# Reading an antibody interface with a SiaC family protein

The target is the SiaC family regulatory phosphoprotein domain-containing protein from Nannocystis: MVAERLYLPAQAGSFPTPGVDFDGELGLLRLEGESHPEEAALFYAPLILWVDALVASPPASVVFELRLTFFSAATRPQLLALLRRLKKWANRGAEVRATWYIDPGDEDMVDVAGDLAMMSGLAIRVASTAVKHSAMLGIAV

The starting antibody Fv, with each chain numbered sequentially, is: VH: QITLKESGPTLVKPTQTLTLTCTVSGFSLTSYGVNWIRQPPGKALEWLGVIYRKGYKSYNAAFMSRLTITKDNSKNQVVLTMNNMDPVDTATYYCARQDYSGGSFIFDYWGQGTLVTVSS VL: DIQMTQSPSSLSASVGDRVTITCKASQDLDNDLAWYQQKPGKAPKLLIYDASKRATGVPDRFSGSGYGTDFTFTISSLQPEDIATYFCQQGGYILLTFGQGTKLEIK

Folding the sequences together gives this model.
Amino acid sequence: MVAERLYLPAQAGSFPTPGVDFDGELGLLRLEGESHPEEAALFYAPLILWVDALVASPPASVVFELRLTFFSAATRPQLLALLRRLKKWANRGAEVRATWYIDPGDEDMVDVAGDLAMMSGLAIRVASTAVKHSAMLGIAV
Amino acid sequence: QITLKESGPTLVKPTQTLTLTCTVSGFSLTSYGVNWIRQPPGKALEWLGVIYRKGYKSYNAAFMSRLTITKDNSKNQVVLTMNNMDPVDTATYYCARQDYSGGSFIFDYWGQGTLVTVSS
Amino acid sequence: DIQMTQSPSSLSASVGDRVTITCKASQDLDNDLAWYQQKPGKAPKLLIYDASKRATGVPDRFSGSGYGTDFTFTISSLQPEDIATYFCQQGGYILLTFGQGTKLEIK
């Protein structure tokens, strides 16, 4: 049984932490903003525990949205831990759709997303935060 | 003028290690990723992996256990190493420059390719 | 992996004909789809990116369309020099993949 929705607002300041919205009923997991927590393992521990509970009683599908504009070196192993858990869940037959939204021109984030996709084995879509639209497809109702 | 050129052995025996070098010109390896793609005779293109601008890597899972991509930015060289070659690995090997266009990865410049035959 | 399925696998057409090749993705790509031309014995050449944009120097007879999972590549009036194999490639997911190719011949 998936735990209650995990929601943490983004925190600004010297040690910004991302907005967190993990919703088991919708199958939507979102990280947004800047991640530079003073103690990264402490901040991410409840997120990791939440995902472990989800994998124990998984829904049929989940969407994971990564909308981080910055993250510290200490955040990287925490993100990898989350991605590896989602990969294990996908190996059990769950549909997992991970998308990393990256600002135009942030080529360093593209490089890191590629590395984390390899290290986790999870298929990760890279999408631009800029609006991207075919004129012909924009006619559809 | 942007160019990529593959060089290395054209014949390798089963179980041996293949090492191919891609020499680039007209762009910096600190500005673009470089991919390796192969094509068995008469068959489809198969993506092997990429080395990104800062040296991060992504590999096709089917080859991850025996594939290594490295580079030397000052020599304009990207090196593919593939262990334990088998006759099914006979293919033309290409290097290609990666460009990230509007949220999409594309290959805008390709080398001419080099055929590697794996046989006794 | 994102699977790319091209249709048809081979095609014969006459000079002046309109040629259509399709590519279907196993996942939604938005418009992150490219088309390549590979002439016999040569490396692939980029023709179309972002599903519909022609690369520099590509003639107007080549076009692409589609969004999501279904994509179409069209040659409006086939020329003798268009004998080649055509590949689609998804560029939206890391671990890039190609379609199996469509071999185009002139009758």

Every structure and binding outcome described here is a computational prediction, and none has been measured.

## Heavy-chain CDR-H2 and light-chain CDR-L3

What does heavy-chain Lys57→Trp do in CDR-H2? It is expected to hurt. The lysine only grazes the target's Gly114, Asp115 and Met118, and with tryptophan the complex cannot be placed reliably. The bulky ring may be hard to accommodate, though such faint contacts explain little. The starting design remains the incumbent, the best so far.

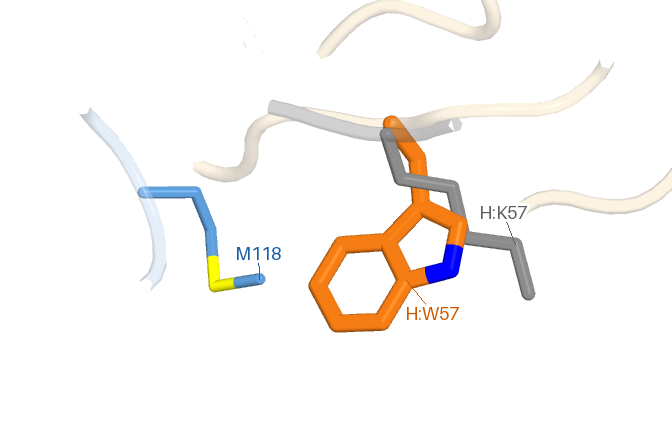
Heavy-chain Lys57→Trp near target Met118, with the old side chain in gray, the new one in orange and the target in blue. Throughout, dashed lines are the polar contacts of just the one model drawn; a bond that most other predictions lack is treated as absent in the text.

How about light-chain Tyr93→Phe, in CDR-L3? This swap is expected to help, and it becomes part of the incumbent. Either ring lies against the target's Ala123, Ile124 and Arg125, so the hydroxyl appears dispensable. Nearby, Arg125 gains a hydrogen bond to the backbone of light-chain Gly92 and loses one to that of light-chain Asp28. A less polar ring may suit this largely nonpolar patch better.

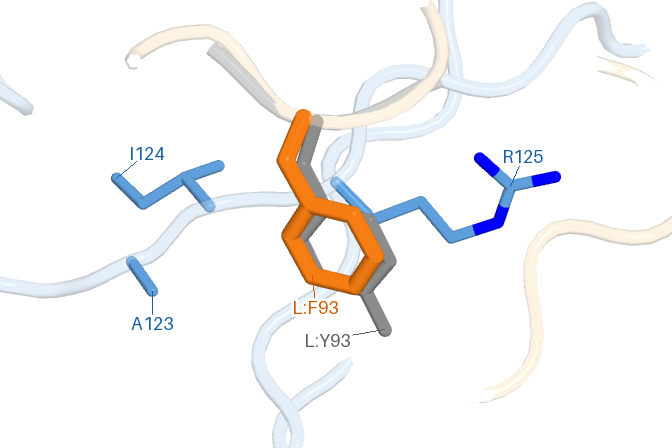
Light-chain Tyr93→Phe beside target Ala123, Ile124 and Arg125.

Back in CDR-H2, what follows from heavy-chain Tyr52→Arg? The change is expected to hurt, so the incumbent stands. Tyrosine rests on the target's Asp111 and Gly114, in a helix. Arginine keeps only the Asp111 contact and forms no salt bridge there, while heavy-chain Tyr56 loses touch with target Val112. An opposite charge nearby does not guarantee an ion pair.

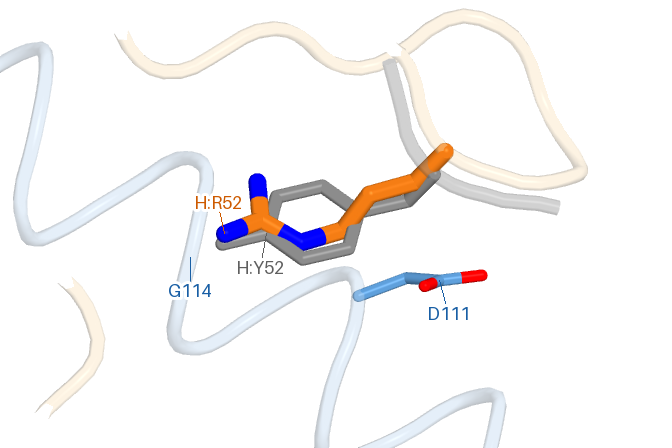
Heavy-chain Tyr52→Arg with target Asp111 and Gly114.

And heavy-chain Tyr52→Leu, at the same position? It too is expected to hurt and is set aside. No dependable model of the complex emerges to show what becomes of the Asp111 and Gly114 contacts. Since both a charged and an aliphatic replacement fall short, a flat ring probably fits best over the helix where glycine leaves room.

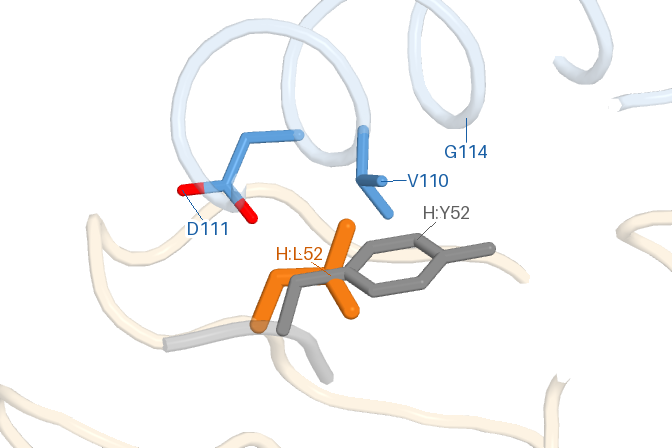
Heavy-chain Tyr52→Leu with target Val110, Asp111 and Gly114.

Further along the loop, how does heavy-chain Tyr56→Lys fare? It is expected to hurt badly, and the incumbent keeps its tyrosine. That ring covers the target's Asp111, Val112 and Asp115, whereas the lysine variant has no trustworthy placement. Although lysine complements the aspartates in charge, its thin, flexible chain probably cannot replace the ring's broad surface.

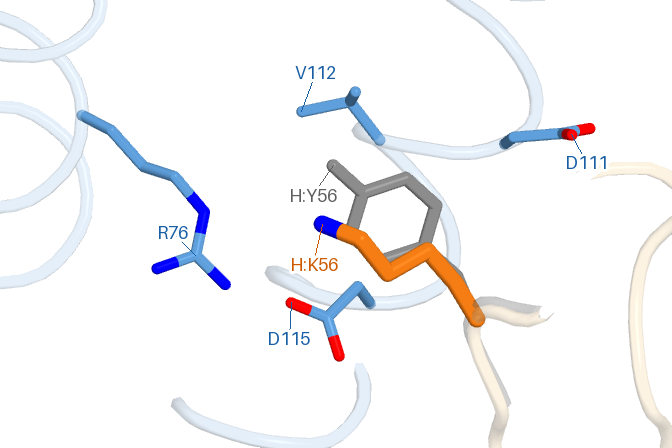
Heavy-chain Tyr56→Lys, laid onto the incumbent's pose, with target Arg76, Asp111, Val112 and Asp115.

What happens with light-chain Ile94→Glu, in CDR-L3? This swap is expected to hurt greatly and is dropped. Isoleucine nestles among the target's helical Ala113, Gly114 and Ala117 and its strand residue Val126, and shares a backbone hydrogen bond with target Ile124. With glutamate, the binding arrangement is uncertain. The likely cost is burying a charge among nonpolar groups that cannot replace its water.

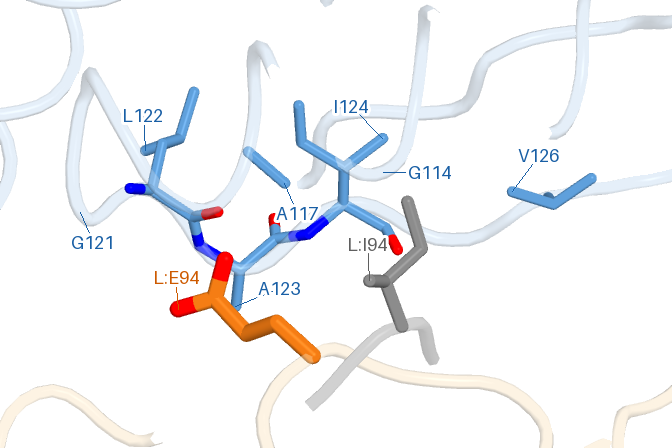
Light-chain Ile94→Glu, laid onto the incumbent's pose, with target residues including Gly114, Ala117, Ile124 and Val126.

What does heavy-chain Ser58→Phe bring to CDR-H2? In this trial it is expected to hurt severely, so serine stays. Serine hydrogen-bonds to the backbone of target Gly114, which a phenyl ring cannot do. That loss or the added bulk could be responsible, but the variant's pose is too uncertain to tell.

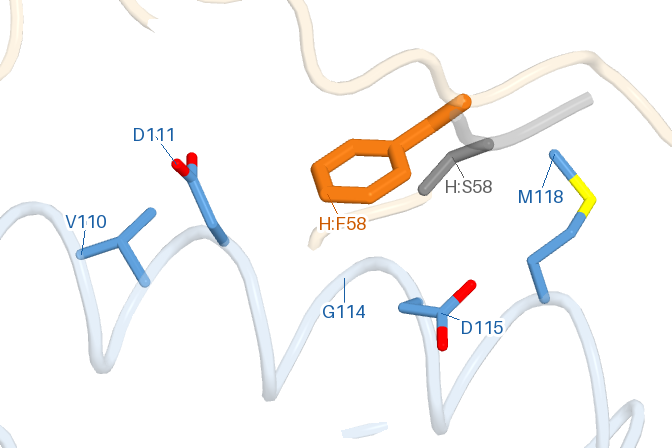
Heavy-chain Ser58→Phe with target Val110, Asp111, Gly114, Asp115 and Met118.

## The middle of CDR-H3

What comes of heavy-chain Gly102→Ser? It is expected to help a great deal, and the incumbent now carries it alongside light-chain Phe93. Glycine has no consistent contact with the target, and serine merely brushes target Pro104.

The larger changes lie elsewhere. Heavy-chain Tyr100 gains a hydrogen bond to the backbone of target Ile102, and heavy-chain Tyr52 reaches target Val110. Against that, heavy-chain Asp99 approaches the target's like-charged Glu107, and some packing against target Asp108, Val112 and Ala123 disappears. Serine is less flexible than glycine, so it may act indirectly, by favoring a loop shape that seats its neighbors well.

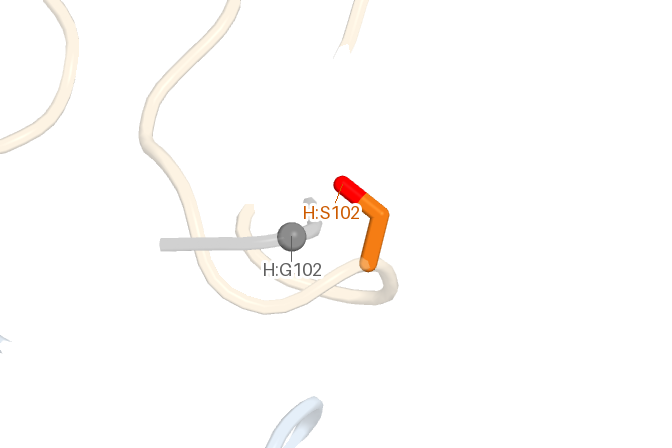
Heavy-chain Gly102→Ser, with no target residue near enough to be drawn.

## CDR-H2 along the target helix

How does heavy-chain Tyr56→Arg compare with this incumbent? It is expected to hurt substantially and is not kept. Here the tyrosine lies on the target's Asp111 and Asp115 and hydrogen-bonds to its Arg76. Arginine keeps that packing and forms salt bridges with both aspartates, but it also puts a positive charge beside Arg76. Heavy-chain Arg53 and Lys54 each lose a contact with Asp111. Both lysine and arginine do poorly here, which suggests that salt bridges cannot repay the lost ring and the nearby repulsion.

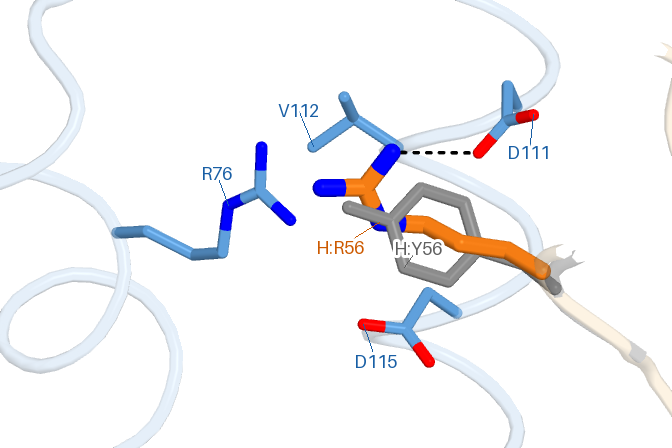
Heavy-chain Tyr56→Arg among target Arg76, Asp111, Val112 and Asp115.

What if heavy-chain Ser58→Phe is made on the present incumbent? Now it is expected to help greatly, and it is carried forward. The hydrogen bond to target Gly114 gives way to nonpolar packing against the target's Ala117 and Met118, and light-chain Ile94 adds packing against target Ile124. The only sequence difference from the earlier trial of this swap is heavy-chain Ser102, which perhaps settles the antibody in a position where the ring fits. A swap's predicted effect can thus reverse with a change in another loop.

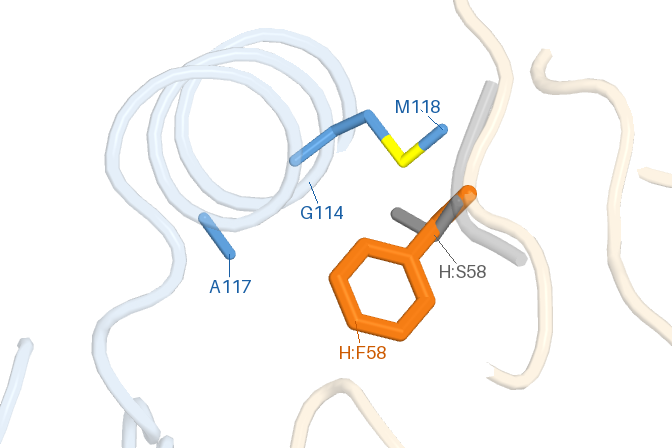
Heavy-chain Ser58→Phe beside target Gly114, Ala117 and Met118.

## Where the target loop meets the helix

In CDR-H3, what is the effect of heavy-chain Tyr100→Pro? It is expected to hurt sharply, leaving the incumbent in place. Tyrosine touches the target's Ile102, Pro104, Val110 and Val126. Its hydroxyl bonds to the Ile102 backbone, and its own backbone bonds to target Gly105 and Glu107. Proline, lacking both the aromatic ring and a backbone NH, retains only the Gly105 bond. The antibody shifts, and heavy-chain Tyr52 comes off target Asp111 and Gly114.

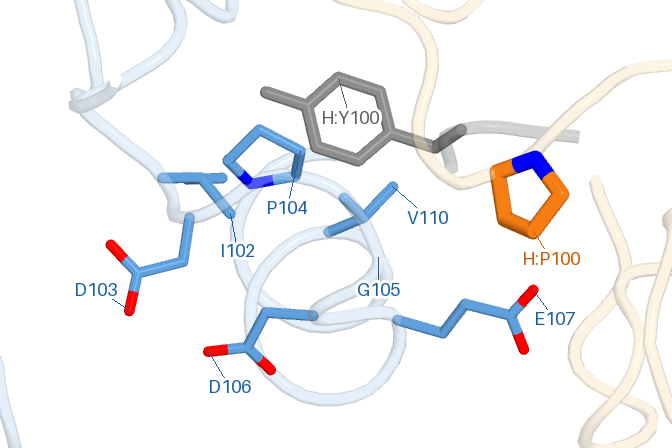
Heavy-chain Tyr100→Pro with the target stretch from Ile102 to Glu107, plus Val110.

Does heavy-chain Arg53→Lys, in CDR-H2, make a difference? Yes, it is expected to hurt considerably, and arginine is retained. Arginine leans on target Glu107 and forms a salt bridge with target Asp108, while its backbone bonds to target Asp111. Lysine preserves the charge, yet yields no reliable complex. Arginine's reach and flat guanidinium group may therefore matter.

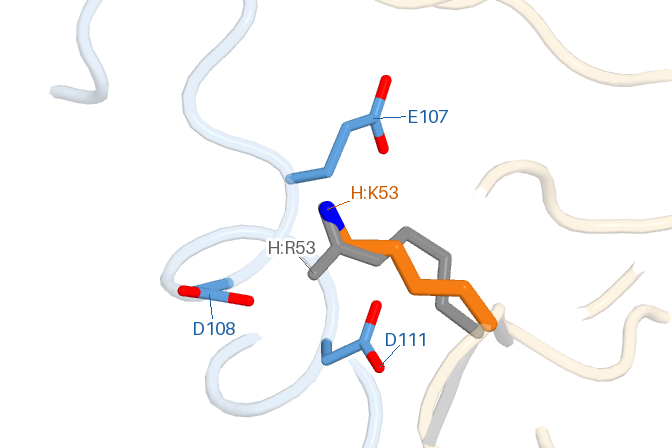
Heavy-chain Arg53→Lys, laid onto the incumbent's pose, with target Glu107, Asp108 and Asp111.

Returning to CDR-H3, what about heavy-chain Tyr100→Phe? Removing the hydroxyl is expected to hurt heavily, so the incumbent holds. The ring still meets the target's Pro104 and Val126 and picks up Ser128, but the residue's hydrogen bonds vanish. The antibody moves, and heavy-chain Arg53 loses its salt bridge to target Asp108. Unlike the hydroxyl of light-chain Tyr93, this one appears to anchor the pose.

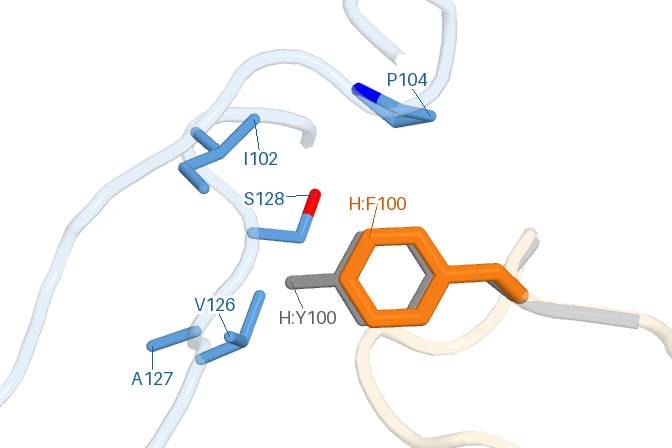
Heavy-chain Tyr100→Phe, with the incumbent laid onto the variant's pose, near target Ile102, Pro104, Val126 and Ser128.

Where does heavy-chain Tyr100→Arg lead? It is also expected to hurt greatly and is left out. Arginine hydrogen-bonds to the backbones of target Ile102 and Asp103 and still touches target Val110, but gives up packing against the target's Ile102, Pro104 and Val126. Together, the swaps at this position suggest that it needs both a ring and a polar tip.

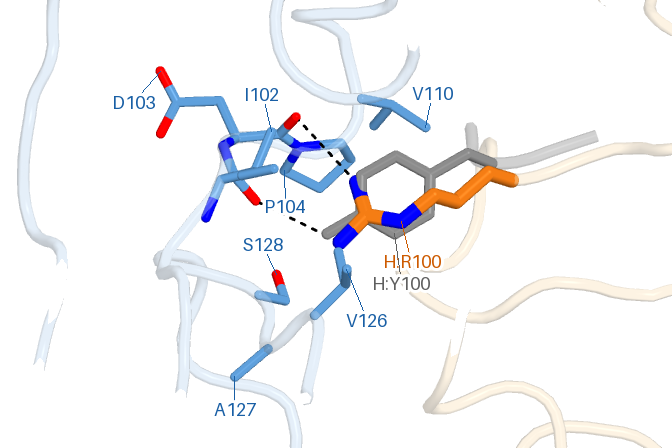
Heavy-chain Tyr100→Arg with target residues including Ile102, Asp103, Pro104, Val110 and Val126.

## The whole interface

The best design combines light-chain Tyr93→Phe with heavy-chain Gly102→Ser and Ser58→Phe, and is predicted to bind far better than the start.

Its sequence is: VH: QITLKESGPTLVKPTQTLTLTCTVSGFSLTSYGVNWIRQPPGKALEWLGVIYRKGYKFYNAAFMSRLTITKDNSKNQVVLTMNNMDPVDTATYYCARQDYSSGSFIFDYWGQGTLVTVSS VL: DIQMTQSPSSLSASVGDRVTITCKASQDLDNDLAWYQQKPGKAPKLLIYDASKRATGVPDRFSGSGYGTDFTFTISSLQPEDIATYFCQQGGFILLTFGQGTKLEIK

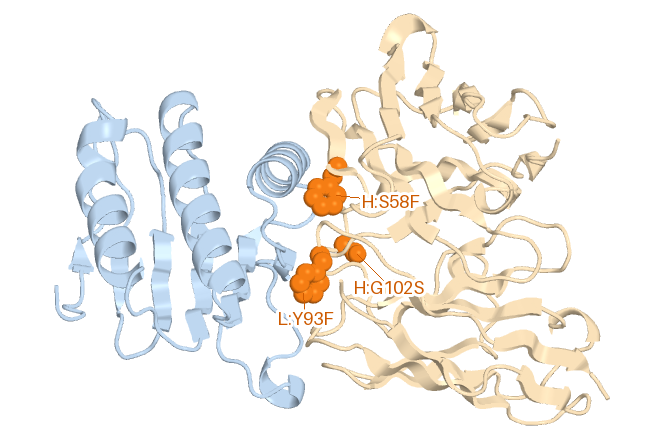
The final complex, with the target in pale blue, the antibody in pale orange and side chains that differ from the start as orange spheres.

So what does this target want from a binder? Along its helix, the predictions favor tyrosines at heavy-chain positions 52 and 56, and arginine at heavy-chain 53 facing target Asp108. They favor heavy-chain Phe58 against target Ala117 and Met118, provided heavy-chain Ser102 is present. Beside the target loop, they favor heavy-chain Tyr100, which supplies packing and hydrogen bonds together.

At the target's strand, the predictions favor nonpolar light-chain Phe93 and Ile94. The modelled interface there also includes backbone pairing with target Ile124 and Val126, and salt bridges from light-chain Asp30 and Asp32 to target Arg125, though no trial varies those aspartates.

The predictions disfavor a negative charge at light-chain 94, tryptophan at heavy-chain 57, and trading the helix-facing rings for positive charges. They also count against the seemingly mild substitutions of lysine at heavy-chain 53 and phenylalanine at heavy-chain 100.